Mutational analysis of a minibinder against a TrmE N-terminal domain protein

The target is a bacterial GTP-binding protein TrmE N-terminal domain-containing protein.

Target sequence: MNDLDTIASISTAIGMGAIGIIRVSGDRAIEIVDKIFKTSSKKTLIDMSTHTIHYGHIVDQNNEVIDEVLVMLMKAPRTFTREDVVEINCHGGIVPMELILMNIIKNGARIAERGEFTKRAFLNGRIDLSQVEAVMDIIEAKTELSLKQAIKSWN

Starting binder sequence: SYERFLDAYEKIAKEVEKVNKKAGKEILKQVAKARKAIKDGDDDKRNDALFTIVMLKREQGPFADNN

Computed backbone of the complex, before any changes:
Amino acid sequence: MNDLDTIASISTAIGMGAIGIIRVSGDRAIEIVDKIFKTSSKKTLIDMSTHTIHYGHIVDQNNEVIDEVLVMLMKAPRTFTREDVVEINCHGGIVPMELILMNIIKNGARIAERGEFTKRAFLNGRIDLSQVEAVMDIIEAKTELSLKQAIKSWN
Amino acid sequence: SYERFLDAYEKIAKEVEKVNKKAGKEILKQVAKARKAIKDGDDDKRNDALFTIVMLKREQGPFADNN
């Protein structure tokens, strides 16, 4: 039995014409998203095949649409974290993404810490210590590049 | 709509080409496949192309997202 809780985070940068991604990982990932995802299928997400994508909408507590989405469903153990993973792909905009994330947290997920999806991959045996170190080096390199780009745009 | 997502993925693919030309071109190919599948009414081919687009976009990070 996995004692790790279900975590969620906004996964990608928002930009002009960008797609935002909210990633959810853990034993309750599919259950939580299924509560707020509306689609034309009669199947729940748990009954759908792994490694599939589904069009629909995320709704709030009043059943009103927050955004249209593509939900990518990946079931354990063939996932990055070796847990169930659901990724919500939306049109972006910081407000809709935060509303979707808040809705997921309200239904039982926790906000992921920096690097926590990689930490779970390590804890669940998907990657070893040398692979974790390589990923963290790359994350640090991306952070330095982002800082350099921000400095260039200062003028 | 599906077309609105495909328009967004097309713009993303052009940005991806700037850092990984092969990956960006492959995403554009999959966008074209998805658009054709929509015109043909082929839901399975549409979904396969969309899944591939999302996976290719996701793989532009080294092993994981920027979390």

All structures and binding effects described here are computed predictions, not experimental findings.

Trial 1. Mutating the binder's tyrosine 9 to tryptophan, proline 62 to tryptophan and asparagine 67 to isoleucine is predicted to be very harmful. In helix 1, Trp9 keeps the tyrosine's contacts with target Ile19 and Leu70, while loop position 62 has no lasting partner in either form. Ile67 loses the backbone hydrogen bond to target Gly115 and the packing against Phe117, which may loosen the binder's tail.

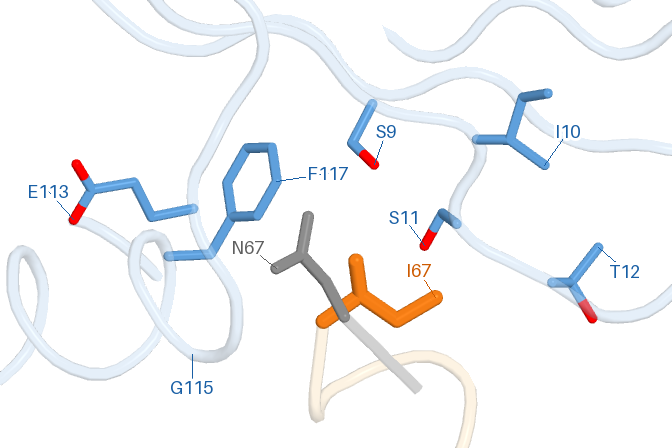
Asparagine 67 to isoleucine near target Ser9, Gly115 and Phe117, with the old side chain gray, the new one orange and target residues blue. Throughout, dashed lines are the polar contacts of just the one model drawn; a bond that most other predictions lack is treated as absent in the text.

Trial 2. With phenylalanine 5 to tryptophan, aspartate 65 to arginine and asparagine 66 to histidine, the design ranks far lower than the start. Phe5, in helix 1, occupies a pocket formed by target Ile19, Tyr55, Glu68, Val69, Leu70, Cys90 and His91. Tryptophan keeps these neighbors, but the binder shifts, perhaps to accommodate the larger ring. New tail contacts, including a salt bridge from Arg65 to target Glu87, do not compensate.

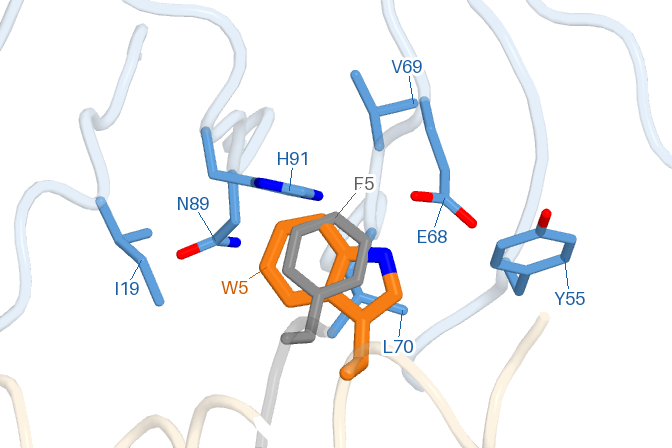
Phenylalanine 5 to tryptophan among target Ile19, Tyr55, Leu70 and His91.

Trial 3. Changing phenylalanine 5 to histidine, asparagine 47 to aspartate and arginine 58 to lysine is predicted to destabilize the complex greatly. His5 loses target Ile19, Tyr55 and Cys90, suggesting that a smaller, polar ring fills the pocket poorly. In helix 3, Lys58 preserves the salt bridge to target Glu87 but leaves Met72, and position 47 stays peripheral.

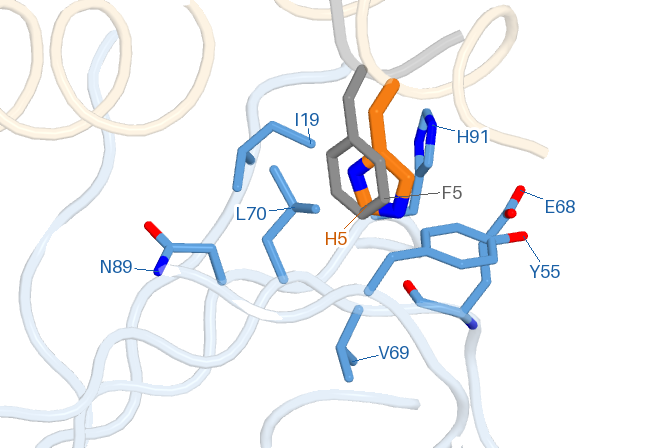
Phenylalanine 5 to histidine among target Ile19, Glu68, Leu70 and His91.

Trial 4. The combination of arginine 4 to proline, phenylalanine 5 to tyrosine and alanine 8 to glycine is far inferior by the score. Arg4's salt bridge to target Glu68 disappears, as does Ala8's packing against target Ile19. Tyr5 forms hydrogen bonds to the target backbone in a shifted pose. Proline and glycine both tend to weaken helices, so helix 1 itself may suffer.

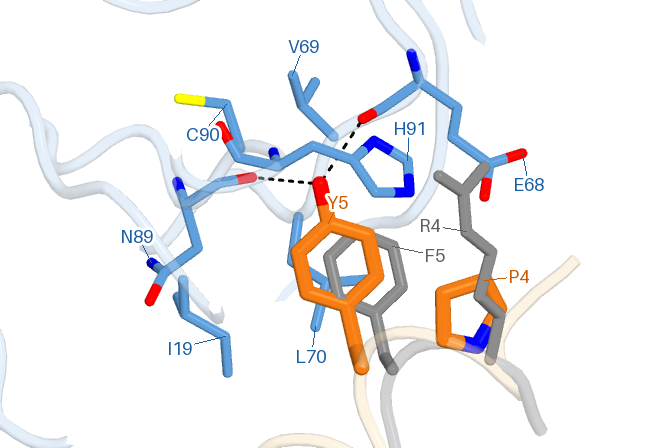
Phenylalanine 5 to tyrosine and arginine 4 to proline beside target Glu68, Asn89 and His91.

Trial 5. Pairing phenylalanine 5 to tyrosine with phenylalanine 51 to histidine gives a design that ranks much lower. The binder moves, and Tyr5 bonds to the backbone of target Glu68 and Asn89 while losing Tyr55 and Cys90. In helix 3, the new histidine keeps target His51 and Met72 but gives up Thr52 and Ile53. Reduced packing at either site could be responsible.

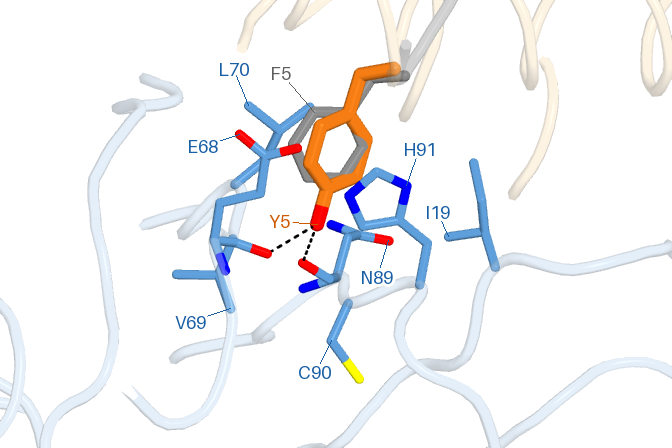
Phenylalanine 5 to tyrosine among target Glu68, Leu70 and Asn89.

Trial 6. Mutating serine 1 to isoleucine, arginine 4 to asparagine and phenylalanine 51 to glutamine is predicted to be strongly harmful. Ser1's backbone originally bonds to target Tyr55 and Glu68. Ile1 instead enters Phe5's pocket, and Phe5 moves toward target Ile53 and Met72. Asn4 trades the salt bridge for contact with target Ala18, and Gln51 only grazes the patch that phenylalanine covered. This rearrangement seems a poor substitute for the original aromatic packing.

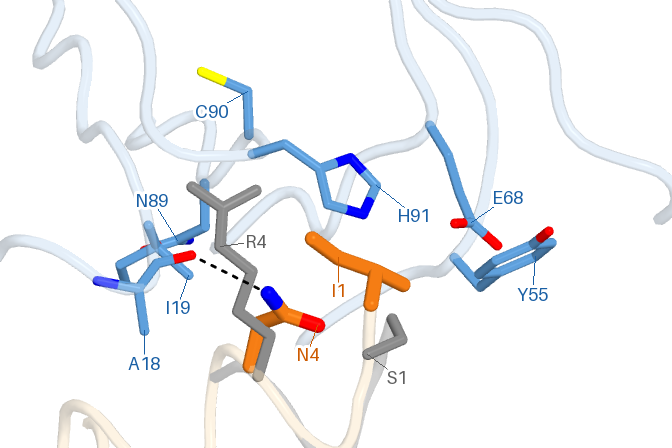
Serine 1 to isoleucine and arginine 4 to asparagine near target Ala18, Tyr55 and Glu68, with the old binder overlaid on the new pose.

Trial 7. A design carrying tyrosine 9 to arginine and aspartate 65 to asparagine is markedly inferior by the score. As the pose shifts, Arg9 keeps target Ile19 and bonds to Asn89, but loses Leu70. Position 65 hardly engages the target in either form, so a charge beside hydrophobic residues is the likelier cause.

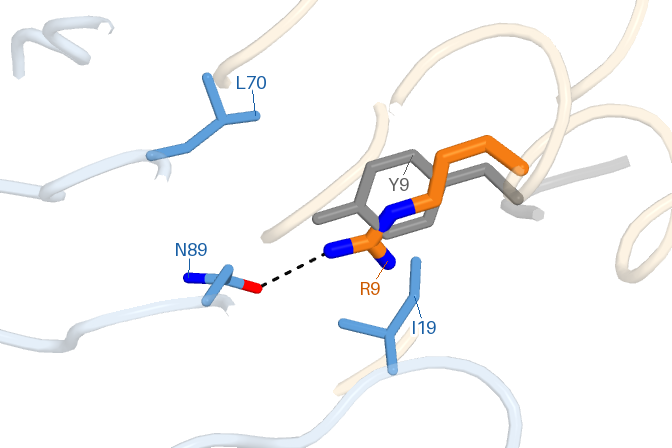
Tyrosine 9 to arginine beside target Ile19, Leu70 and Asn89.

Trial 8. Together, tyrosine 2 to phenylalanine, arginine 4 to methionine and alanine 64 to threonine are predicted to be harmless, with no clear gain. Although the binder shifts, Phe2 still rests against target Tyr55, Met4 lies against target Glu68 and His91, and position 64 remains unengaged. Tyr2's hydroxyl and Arg4's salt bridge thus appear dispensable. The mutations are not kept.

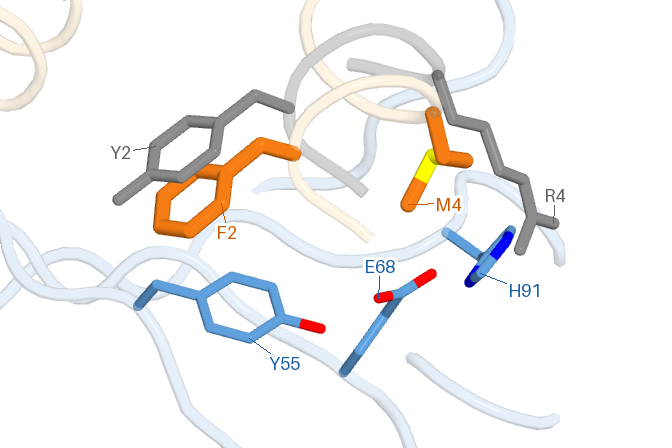
Arginine 4 to methionine and tyrosine 2 to phenylalanine beside target Tyr55, Glu68 and His91.

Trial 9. Changing arginine 4 to threonine, phenylalanine 5 to tyrosine and asparagine 47 to arginine is predicted to destabilize the complex substantially. Thr4 scarcely reaches target Glu68 and His91, and Arg47 stays marginal. Tyr5 again exchanges target Tyr55 for backbone hydrogen bonds in a shifted pose. Those bonds may not repay the cost of burying a hydroxyl.

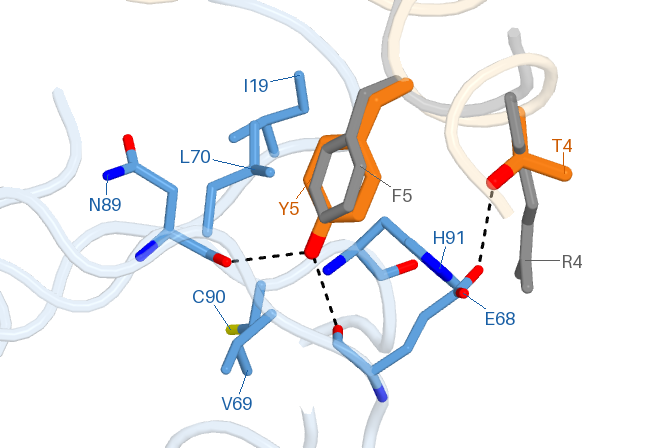
Phenylalanine 5 to tyrosine and arginine 4 to threonine near target Glu68, Asn89 and His91.

Trial 10. With phenylalanine 5 to tyrosine, isoleucine 12 to phenylalanine and phenylalanine 63 to leucine, the design ranks lower. Tyr5 once more bonds to the target backbone and loses target Tyr55. Further along helix 1, Phe12 abandons isoleucine's contacts with target Ala18 and Ile19, possibly because the ring fits poorly. Leu63 merely brushes target Thr12.

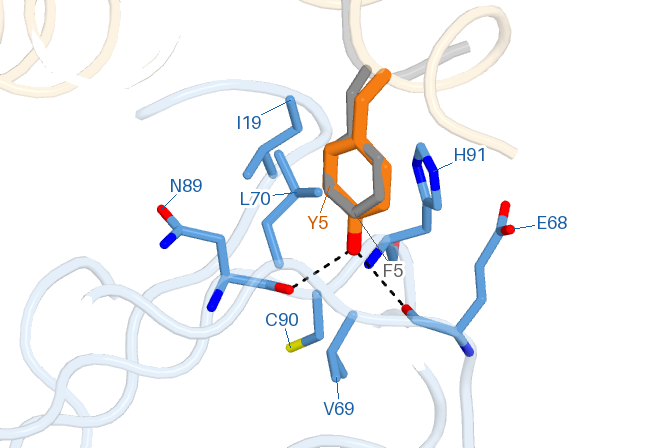
Phenylalanine 5 to tyrosine among target Ile19, Glu68, Asn89 and His91.

Trial 11. The set of tyrosine 2 to phenylalanine, tyrosine 9 to methionine and isoleucine 12 to methionine is inferior by the score. Both methionines retain target Ile19, but Met9 loses target Leu70 and Met12 loses target Ala18. Phe2 picks up Leu70, yet the flexible methionines may cover this surface less snugly. The start remains the best design so far.

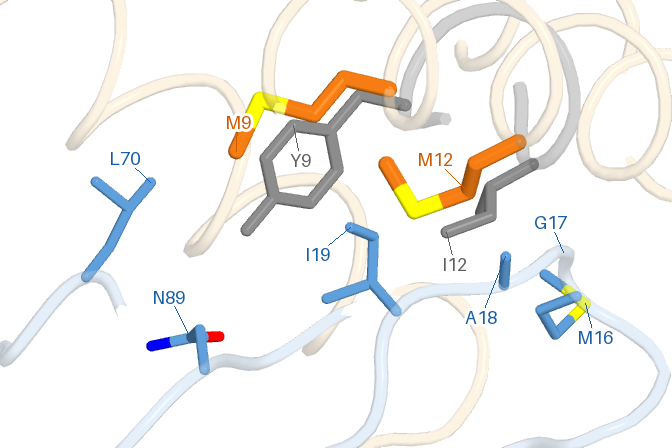
Isoleucine 12 to methionine and tyrosine 9 to methionine near target Ala18, Ile19 and Leu70.

Trial 12. Mutating lysine 57 to histidine and asparagine 67 to glutamine is predicted to stabilize the complex. Lys57, in helix 3, makes little contact, whereas His57 packs against target Ile19 and Ile21 and bonds to the backbone of Ile14. Its ring plausibly suits a hydrophobic patch with exposed backbone. Gln67 keeps target Phe117 and replaces the Gly115 bond with bonds to target Ser9 and Thr118. Either mutation may supply the gain, and both are carried forward.

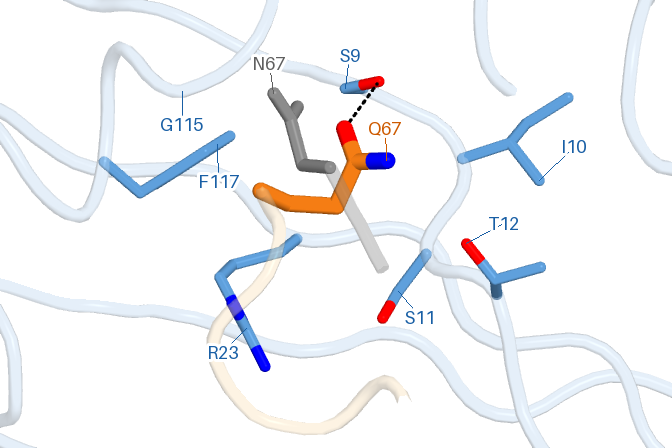
Asparagine 67 to glutamine beside target Ser9, Gly115 and Phe117.

Trial 13. Adding valine 54 to threonine, phenylalanine 63 to leucine and aspartate 65 to glutamate gives a design that ranks about level with the best design so far. Thr54, similar in shape to valine, retains target Ile53 and Met72. Leu63 exchanges target Thr12 for Ile138, and Glu65 releases target Phe80 and Thr118. These loop contacts seem adaptable, and none of the mutations is retained.

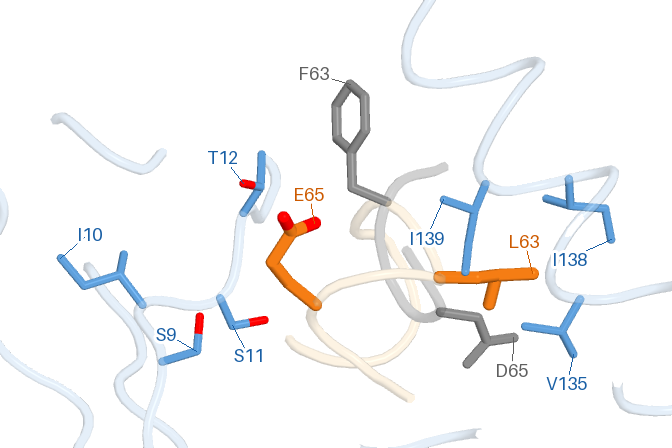
Phenylalanine 63 to leucine and aspartate 65 to glutamate near target Ser11, Thr12 and Ile138, with the old binder overlaid on the new pose.

Trial 14. Changing arginine 4 to glutamate, phenylalanine 5 to glutamine and glycine 61 to alanine is predicted to be highly harmful. Glu4 puts a negative charge beside target Glu68, probably turning attraction into repulsion. Gln5 bonds to Glu68 but packs only against target Leu70, and the binder shifts. Ala61's new contact with target Ala13 does not offset these changes.

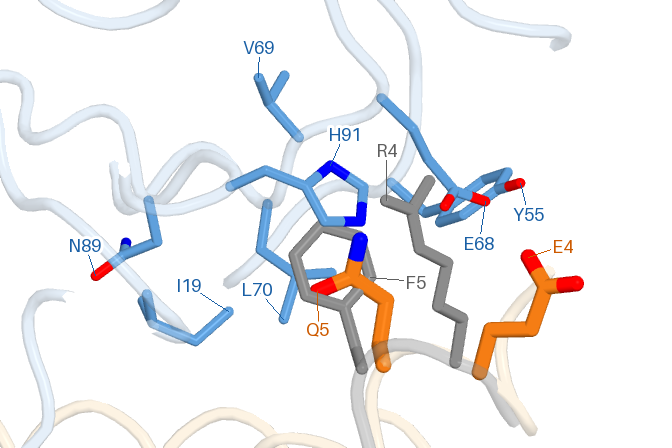
Phenylalanine 5 to glutamine and arginine 4 to glutamate near target Glu68, Leu70 and His91.

Trial 15. With arginine 4 to tyrosine, phenylalanine 5 to leucine and arginine 58 to serine, the design ranks far lower. Tyr4 keeps only target His91. Leu5 loses target Ile19, Val69 and Cys90, suggesting that the pocket needs shape as well as hydrophobicity. Ser58 replaces arginine's packing and salt bridge with hydrogen bonds to target Arg23 and Glu87.

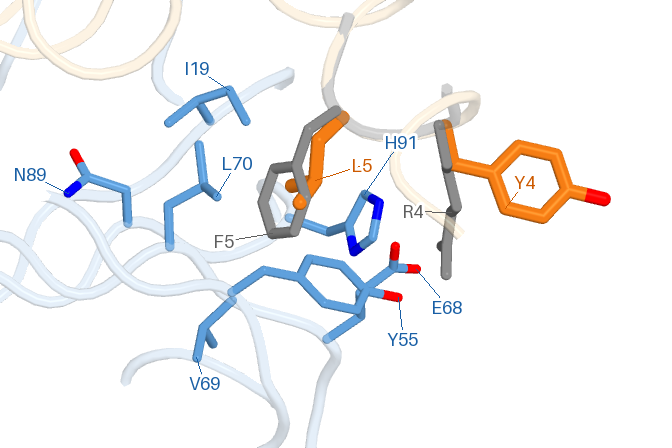
Phenylalanine 5 to leucine and arginine 4 to tyrosine near target Tyr55, Glu68 and His91, with the old binder overlaid on the new pose.

Trial 16. The combination of valine 54 to alanine, methionine 55 to lysine and arginine 58 to serine is superior by the score. Arg58 pairs with target Glu87 but lies near the positively charged target Arg23, whereas neutral Ser58 bonds to both. Relieving that repulsion may outweigh the packing that positions 54 and 55 lose around target Ile53 and Met72. Ser58 also appears in trial 15, however, and its own effect is never isolated. All three mutations are kept.

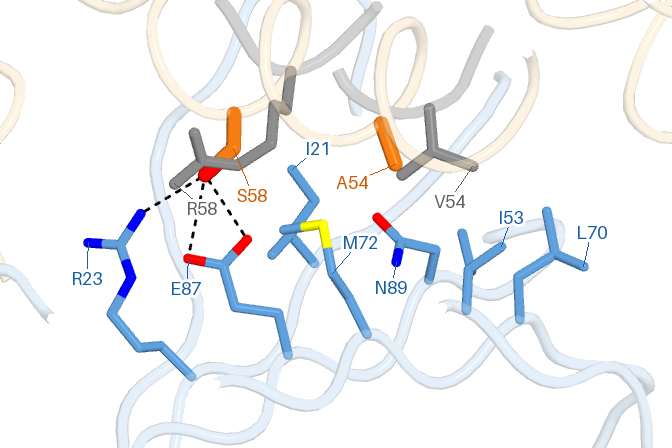
Arginine 58 to serine and valine 54 to alanine near target Arg23, Ile53, Met72 and Glu87.

The best design overall comes from trial 16. It carries Ala54, Lys55, His57, Ser58 and Gln67, ranks far higher than the start, and has a confidently predicted interface.

Final binder sequence: SYERFLDAYEKIAKEVEKVNKKAGKEILKQVAKARKAIKDGDDDKRNDALFTIAKLHSEQGPFADNQ

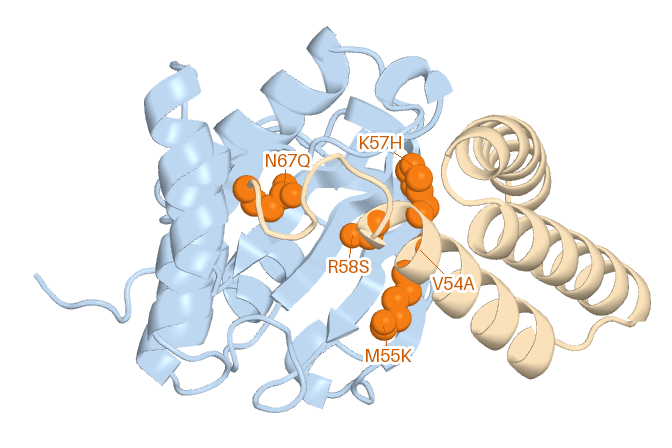
The final complex, with the target pale blue, the binder pale orange and side chains that differ from the start as orange spheres.

The predictions favor phenylalanine at binder position 5, in the pocket around target Leu70, and at position 51, against target Ile53 and Met72. Binder Ala8, Tyr9 and Ile12 cover target Ile19, and an aromatic residue at position 2 meets target Tyr55. Also favored are histidine at 57 for packing and backbone bonding, a small neutral hydrogen-bonding residue at 58 between target Arg23 and Glu87, and glutamine at 67 beside target Phe117.

The predictions disfavor replacing binder Phe5, even with tyrosine, as well as polar residues at 51, arginine at 9, negative charge at 4 and helix-breaking residues in helix 1. Because every trial combines mutations, each positional preference remains an inference.